Substitutions in a nanobody against a MarR-family regulator

The target is a DNA-binding transcriptional regulator of the MarR family from Alphaproteobacteria, possibly a single domain of it. All structures and binding effects described here come from computation, not experiment.

Target sequence: MVPEERLIQWMEALEAYARDWDKVFEGHPHYFTQEYWYLFVGVVTSAWEGRSLTINAACQMMKTGSARTREDRLKKAVQDGYLLKVRSESDRRTTYVMPSEMLESKIRGHLERTYLRTAEAFLPHQKNGQA

Starting nanobody: QVKLEESGGGLVQAGGSLRLSCAASGSLSRNTVMGWFRQAPGKEREFVADIIWLTNQAYYADSVKGRFTIYRDNYKNTVYLQMNSLKPEDTAVYYCNARDYQRKKKYWGQGTQVTVSS

Predicted starting complex, target first:
Amino acid sequence: MVPEERLIQWMEALEAYARDWDKVFEGHPHYFTQEYWYLFVGVVTSAWEGRSLTINAACQMMKTGSARTREDRLKKAVQDGYLLKVRSESDRRTTYVMPSEMLESKIRGHLERTYLRTAEAFLPHQKNGQA
Amino acid sequence: QVKLEESGGGLVQAGGSLRLSCAASGSLSRNTVMGWFRQAPGKEREFVADIIWLTNQAYYADSVKGRFTIYRDNYKNTVYLQMNSLKPEDTAVYYCNARDYQRKKKYWGQGTQVTVSS
């Protein structure tokens, strides 16, 4: 059974993760939602793995909302310069979504900062509370 | 200012091979799709192949699948088109194309002639 003190420390790491996300999108609270977390992290990490997502596949990263609502979220992200639409020349009915350079940089920084903070807090437990 | 410079065209016998190169002078963003179109005399320009810079995913027209391979040098703004099992119907001027979706710019090369004799 994990001690309550350790679960509290874990909760503090999760809160720091969430606050980092809010800081990344400071001034743009529309993006503080879990749905934009799914969308942005999903699109960026898919690109890192060498996968090009269709609009439909990108929308399916989000867990809630009608098809229209998911498309509207994606449209807003494109309007704000976070995502780019790329029309396929091999199949003109297909449009791909890729992260802009700005979004990729923001998500990379977010993941690196939170990864390192968490690793230092928990992997070397002997450093007790200095995370 | 980005300029695209094609090379590698020429005359080849049916069944032969050629490799086209396209070098970009200038800066392209990581949100670039680079590739090749071709135009035979009296025909509309048609898509041949492209590659998405960010993901390295390549796409092909049905008429060239299995015979042509597009690839890039990860350290240069250069794309290659390896053309194998060439047929007379592949005879065309081949144009390099770059579409930079970050900067919203499109670039075309001047073209290189490929002639496949029967």

Residues are numbered sequentially along each chain, not by an antibody scheme. The starting nanobody lies across target strands and their neighboring loops and helices. In CDR1, Arg30 reaches target Glu101 and Glu104, while Asn31 meets Leu84, Met98 and nearby backbone. In CDR2, Leu54 rests on target Ala47, Met98 and Pro99, with Thr55 alongside and Tyr59 against target Tyr96. In CDR3, Arg99 pairs with target Glu89, Tyr101 covers Lys85 and Val86, and Gln102 touches Glu101. Framework Phe37 and Phe47 also meet target Glu89.

Each variant is built on, and compared with, the best design so far, called the incumbent.

1. Problem: What does S29F do in CDR1? Solution: The variant ranks about level with the start, which remains the incumbent. Ser29 only grazes target Glu101, whereas the phenylalanine ring rests against it. Binder Asp50 gains hydrogen bonds to target Ser88 and Glu89, but Asn31 loses target Met98 and Glu101, so gains and losses may cancel.

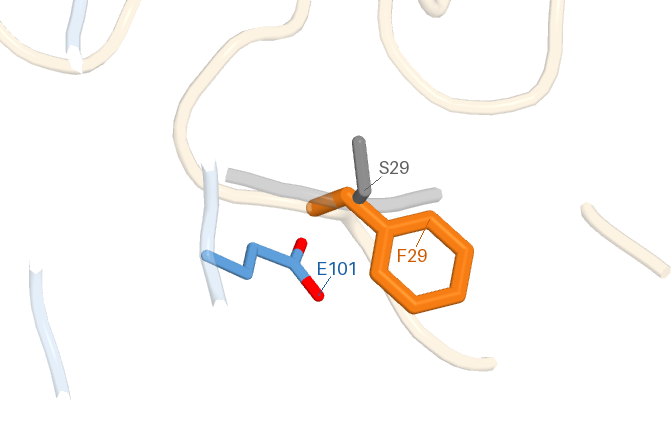
S29F beside target Glu101, with the old side chain gray, the new one orange and target residues blue. These views use one predicted model apiece and draw its polar contacts as dashes; the discussion ignores those that don't recur across predictions.

2. Problem: How does T55V fare in CDR2? Solution: It comes out ahead in the prediction and becomes the incumbent. Thr55 touches target Ala47, Gly50 and Arg51 and hydrogen-bonds to Ser52. Valine, similar in shape but without the hydroxyl, packs against all four and also Met98, suggesting that this spot favors a nonpolar group. Binder Arg30 and Asn31 lose some contacts, while Asp50 bonds to target Ser88 and the Glu89 backbone. Those bonds also appear with S29F, so they are unlikely to explain the gain alone.

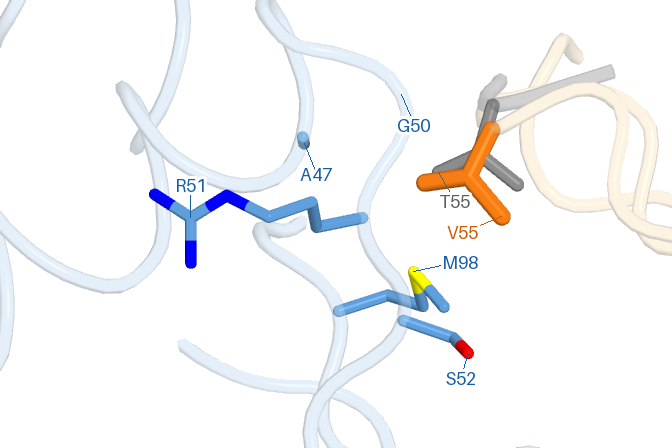
T55V among target Ala47, Gly50, Arg51, Ser52 and Met98.

3. Problem: What happens with N31L/D50S/V55I? Solution: This variant ranks far lower. The nanobody adopts a different pose, in which Ser50 and Ile55 have no lasting target contact. Leu31 cannot reproduce the side-chain hydrogen bond from Asn31 to the target's Pro99 backbone, and merely brushes Val86 and Arg87. No single substitution can be blamed.

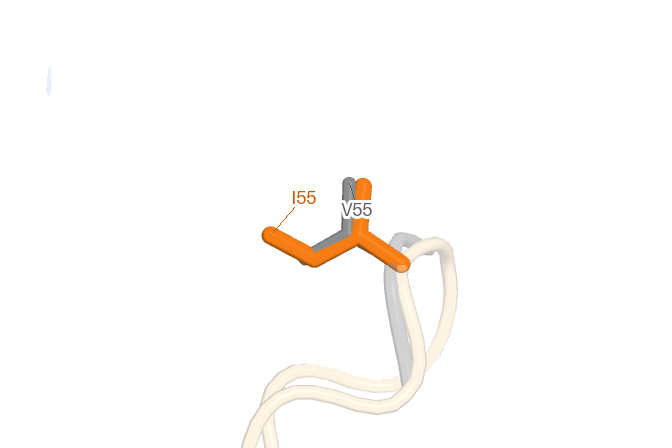
V55I, with the old binder laid onto the new pose and no target residue near enough to draw.

4. Problem: What is the effect of S29R, near target Glu101? Solution: The prediction puts it behind the incumbent. Despite its opposite charge, Arg29 forms no stable contact with that glutamate. Binder Arg30 gains a salt bridge to target Glu104, but Ile52 leaves target Val86 and Met98, and Leu54 leaves Pro99. The lost nonpolar packing may be the cost.

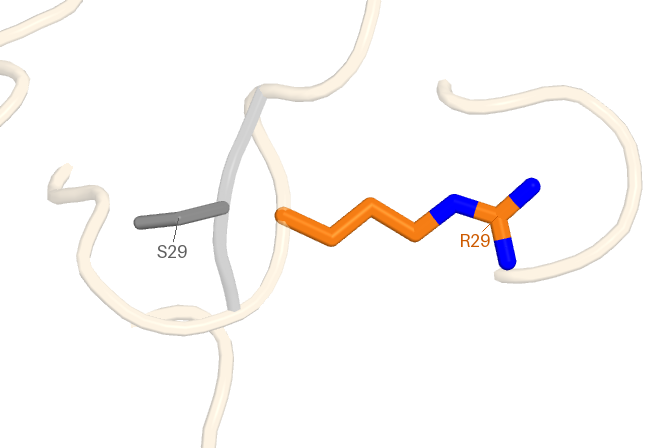
S29R, with the old binder laid onto the new pose and no target residue within drawing range.

5. Problem: Where does S29G/N31M/Y59D rank? Solution: It ranks lower. Gly29 stays marginal, and Met31 touches target Leu84 and Glu101 but gives up the bond to the Pro99 backbone. Asp59 keeps a hydrogen bond to target Tyr96, without the tyrosine's packing or its bond to Ser52. Binder Asp50 also lets go of the target. Any of these losses could contribute.

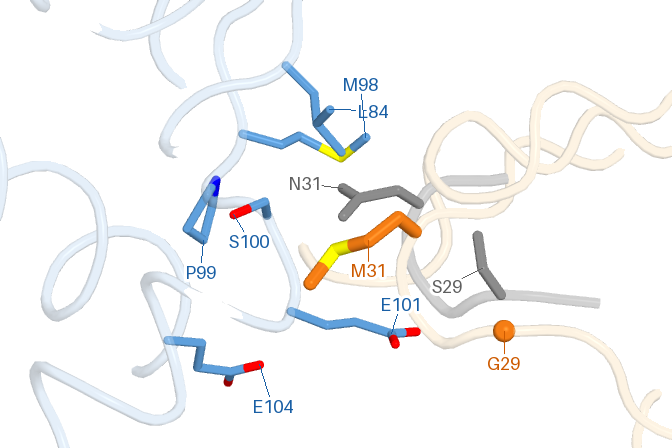
N31M and S29G near target Leu84, Met98, Pro99 and Glu101.

6. Problem: How does S29Y compare? Solution: Tyrosine comes out behind in the prediction. Its ring lies on target Glu101, which serine hardly reaches, and binder Arg30 gains a salt bridge to target Glu104. These added contacts do not explain the drop.

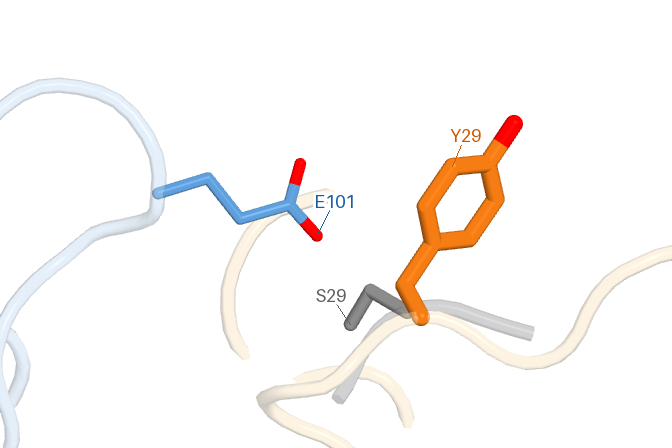
S29Y next to target Glu101.

7. Problem: What follows from D50N in CDR2? Solution: The variant falls far behind in the prediction. Asp50 hydrogen-bonds to target Ser88 and the Glu89 backbone, while Asn50 scarcely touches either. Binder Ile52 and Leu54 lose packing too. Asparagine is nearly the same size, so this target loop probably favors the charged carboxylate, a stronger hydrogen-bond acceptor than an amide.

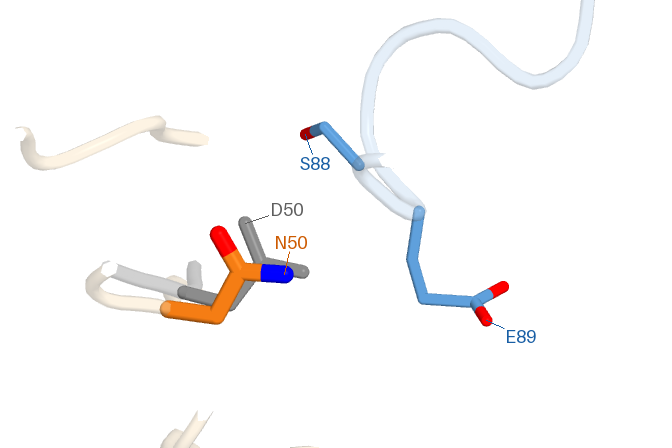
D50N facing target Ser88 and Glu89.

8. Problem: What does S29N/D50E/V55I do? Solution: It ranks much lower. Asn29 remains peripheral, and Glu50 preserves the hydrogen bonds to target Ser88 and Glu89. Ile55 loses target Ala47 and Met98, while binder Ile52, Leu54 and Tyr59 also shed contacts. The longer side chains at 50 and 55 may displace CDR2, though neither is tested alone.

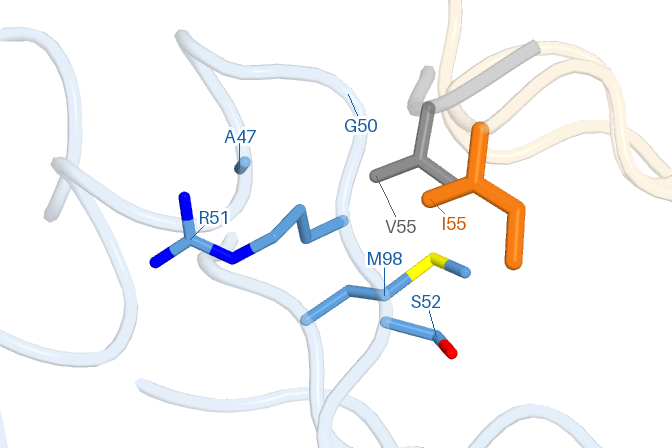
V55I among target Ala47, Gly50, Arg51, Ser52 and Met98.

9. Problem: How does L28I/L54W/Q102E fare? Solution: It ranks higher, and all three substitutions join T55V in the new incumbent. Binder position 28 has no consistent target contact before or after. Trp54 keeps leucine's contacts with target Ala47, Met98 and Pro99 and extends to Glu104. Glu102 trades target Leu84 for Ser100 and retains a bond to the Glu101 backbone, although it brings like charges together. Binder Arg30 now forms salt bridges with target Glu101 and Glu104. The broader ring and these bridges plausibly help, but the credit cannot be divided.

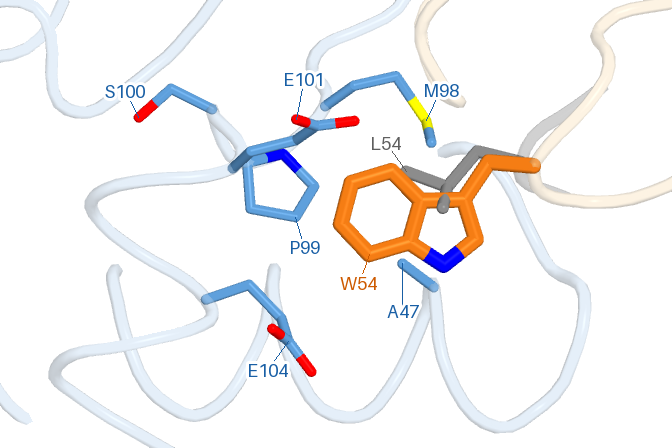
L54W beside target Ala47, Met98, Pro99 and Glu104.

10. Problem: What comes of Y59S in CDR2? Solution: The ranking hardly moves, and the incumbent stays. Tyr59 packs against target Ser88 and Tyr96 and hydrogen-bonds to the latter, whereas serine only skims Ser88 and Ser90. Binder Gln57 gains bonds to target Ser52 and Tyr96, perhaps compensating.

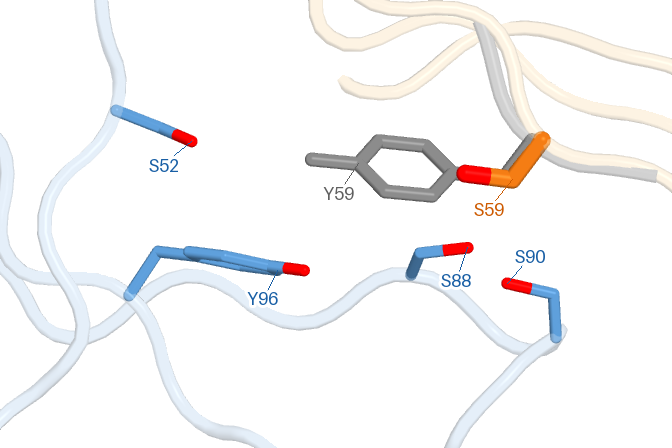
Y59S near target Ser52, Ser88, Ser90 and Tyr96.

11. Problem: Where does D50H/I52L/R99K stand? Solution: It comes out behind in the prediction. His50 touches target Ser88 and Glu89 without aspartate's hydrogen bonds. Leu52 meets target Met98 instead of Val86 and Tyr96, and Lys99 loses arginine's faint contact with Glu89. Binder Asp62 also nears the like-charged target Asp91. The missing bonds are a plausible cause, but are not isolated here.

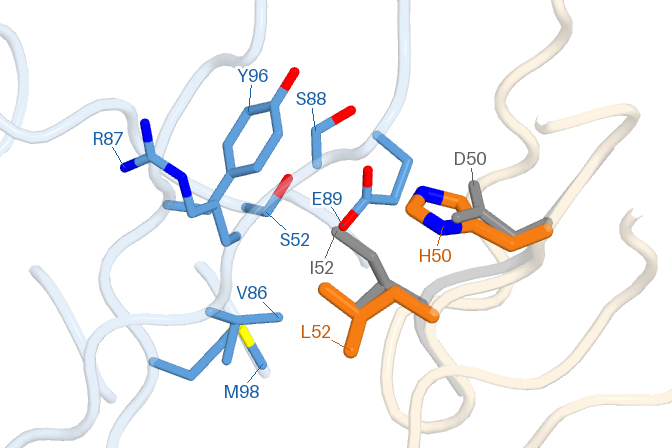
D50H and I52L near target Val86, Ser88, Glu89, Tyr96 and Met98.

12. Problem: What happens with D50Y/R99E/Y101E? Solution: The variant ranks far lower. No reliable pose emerges, so its contacts cannot be read. It removes Asp50's hydrogen-bonding carboxylate and the Tyr101 ring that covers target Lys85 and Val86. In the earlier pose, binder Glu99 would also sit near target Glu89, where repulsion is possible.

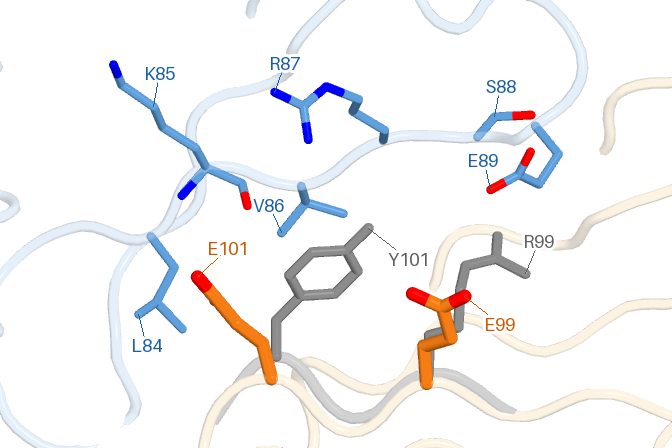
Y101E and R99E laid onto the earlier pose, along target Leu84 to Glu89.

13. Problem: What is the effect of W54H? Solution: Histidine lands far behind in the prediction. Of the four target residues under Trp54, it keeps only Met98, losing Ala47, Pro99 and Glu104. Binder Arg30 also loses its salt bridge to target Glu101. A smaller, more polar ring seems ill suited to a patch that both leucine and tryptophan cover.

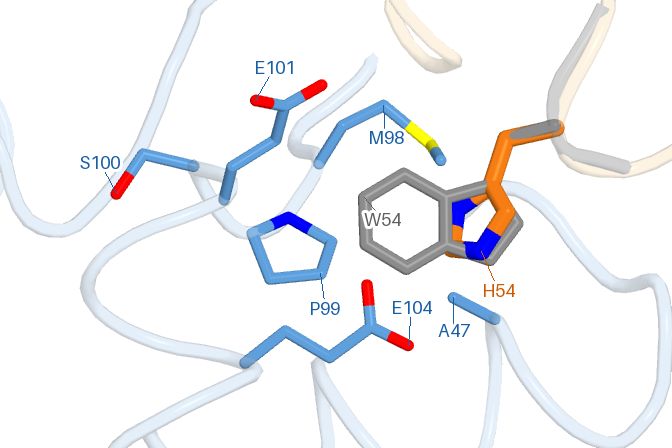
W54H beside target Ala47, Met98, Pro99 and Glu104.

14. Problem: How does S29F behave on the present incumbent? Solution: Here it ranks lower. Like serine, Phe29 only grazes target Glu101. Binder Arg30 loses its backbone hydrogen bond and salt bridge to that residue, and a new bridge from binder Arg103 apparently does not compensate. The same substitution is neutral on the starting design, so its effect depends on the background.

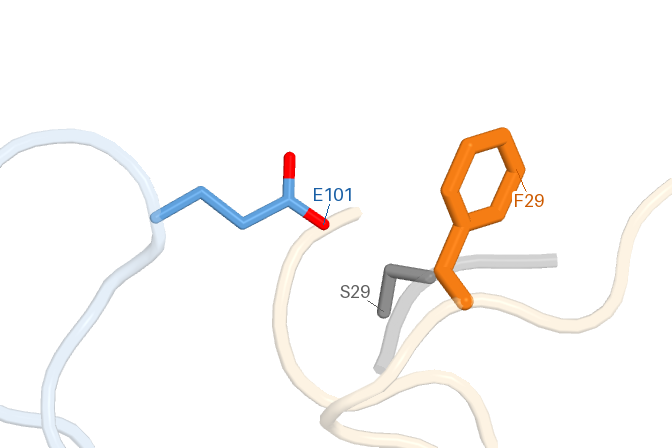
S29F alongside target Glu101.

15. Problem: What does Y101V do in CDR3? Solution: The prediction places it far behind. Tyr101 lies over target Lys85 and Val86 and hydrogen-bonds to the Arg87 backbone, while valine reaches only Val86. Binder Arg99 picks up a bond to that backbone, but Arg30 loses its links to target Glu101 and Asn31 its bond to Pro99. Valine may be too small to brace this part of the interface.

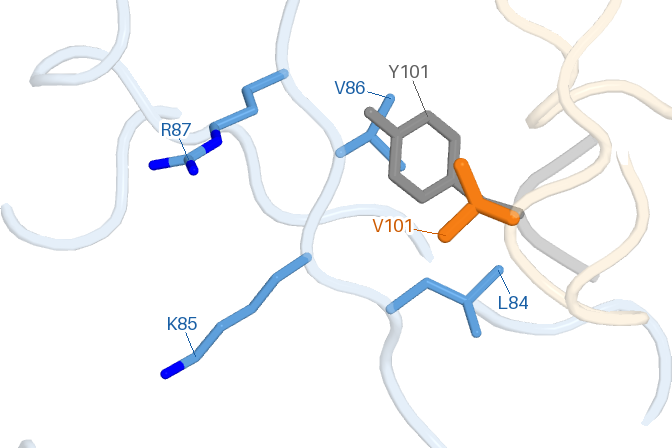
Y101V against target Leu84, Lys85, Val86 and Arg87.

16. Problem: How does D50Y fare alone? Solution: It ranks lower. The pose changes, and Tyr50 abandons target Ser88 and Glu89 for Gly81, Leu84, Ser100 and Met102. A bulky ring apparently cannot stand in for the compact carboxylate at the original site.

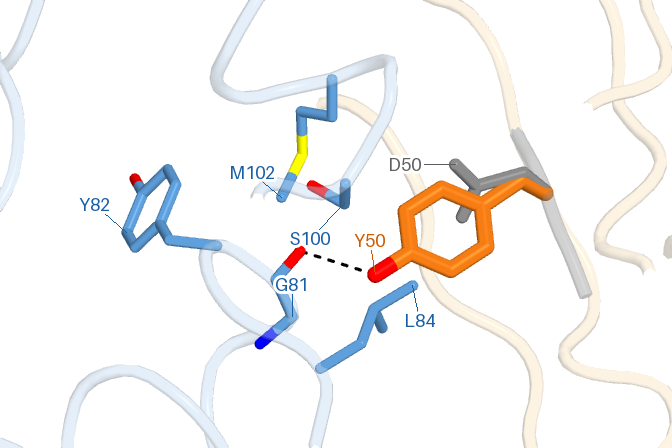
D50Y, with the old binder laid onto the new pose, near target Gly81, Leu84, Ser100 and Met102.

17. Problem: What follows from R30G in CDR1? Solution: The variant ranks far below the incumbent. Arg30 forms salt bridges with target Glu101 and Glu104 and a backbone hydrogen bond to Glu101. Glycine retains none of these, and binder Tyr101 slips off target Lys85. A long, positive side chain appears important at this acidic patch, although glycine may also loosen the loop.

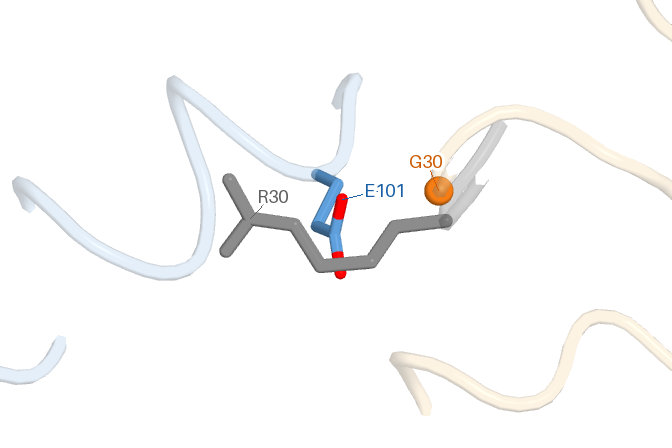
R30G, with the old binder laid onto the new pose, near target Glu101.

18. Problem: Where does Y101F rank? Solution: It comes out about even, leaving the incumbent in place. Phe101 loses target Lys85 and the hydrogen bond to the Arg87 backbone, but packs against Val86 and Arg87. Taken with the valine result, this suggests that the ring matters more than the hydroxyl.

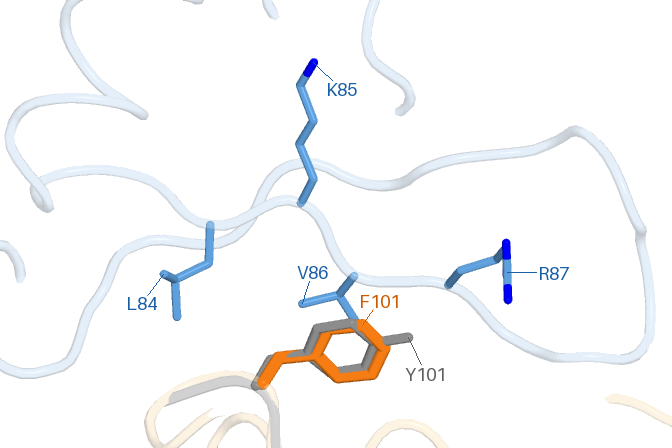
Y101F against target Leu84, Lys85, Val86 and Arg87.

The best design overall is variant 9, which carries L28I/L54W/T55V/Q102E. It ranks far higher than the start, and its interface is predicted with confidence.

Final nanobody: QVKLEESGGGLVQAGGSLRLSCAASGSISRNTVMGWFRQAPGKEREFVADIIWWVNQAYYADSVKGRFTIYRDNYKNTVYLQMNSLKPEDTAVYYCNARDYERKKKYWGQGTQVTVSS

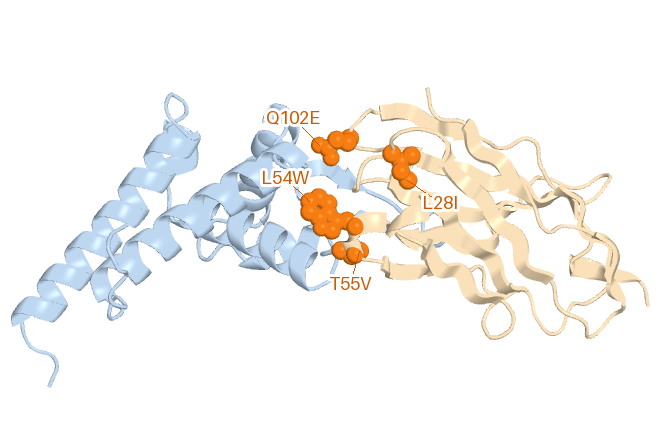
The whole final complex, with the target pale blue, the binder pale orange and side chains that differ from the start as orange spheres.

What does this target want from a binder? The predictions favor arginine at binder position 30, facing target Glu101 and Glu104, and aspartate at 50, bonding to the Ser88–Glu89 loop. They favor a large hydrophobic side chain at 54, over target Ala47, Met98 and Pro99, with compact valine beside it at 55. At binder position 101, they favor tyrosine or phenylalanine over the Val86 strand. Binder Asn31, Ile52, Glu102 and the framework phenylalanines also line the interface, but their individual value is untested, and position 59 tolerates serine.

The predictions argue against glycine at 30, histidine at 54, valine at 101 and replacing Asp50, even with asparagine. Isoleucine at 55 is suspect, though it appears only in combinations. Enlarging Ser29 brings no predicted gain, even when it adds contact with the target.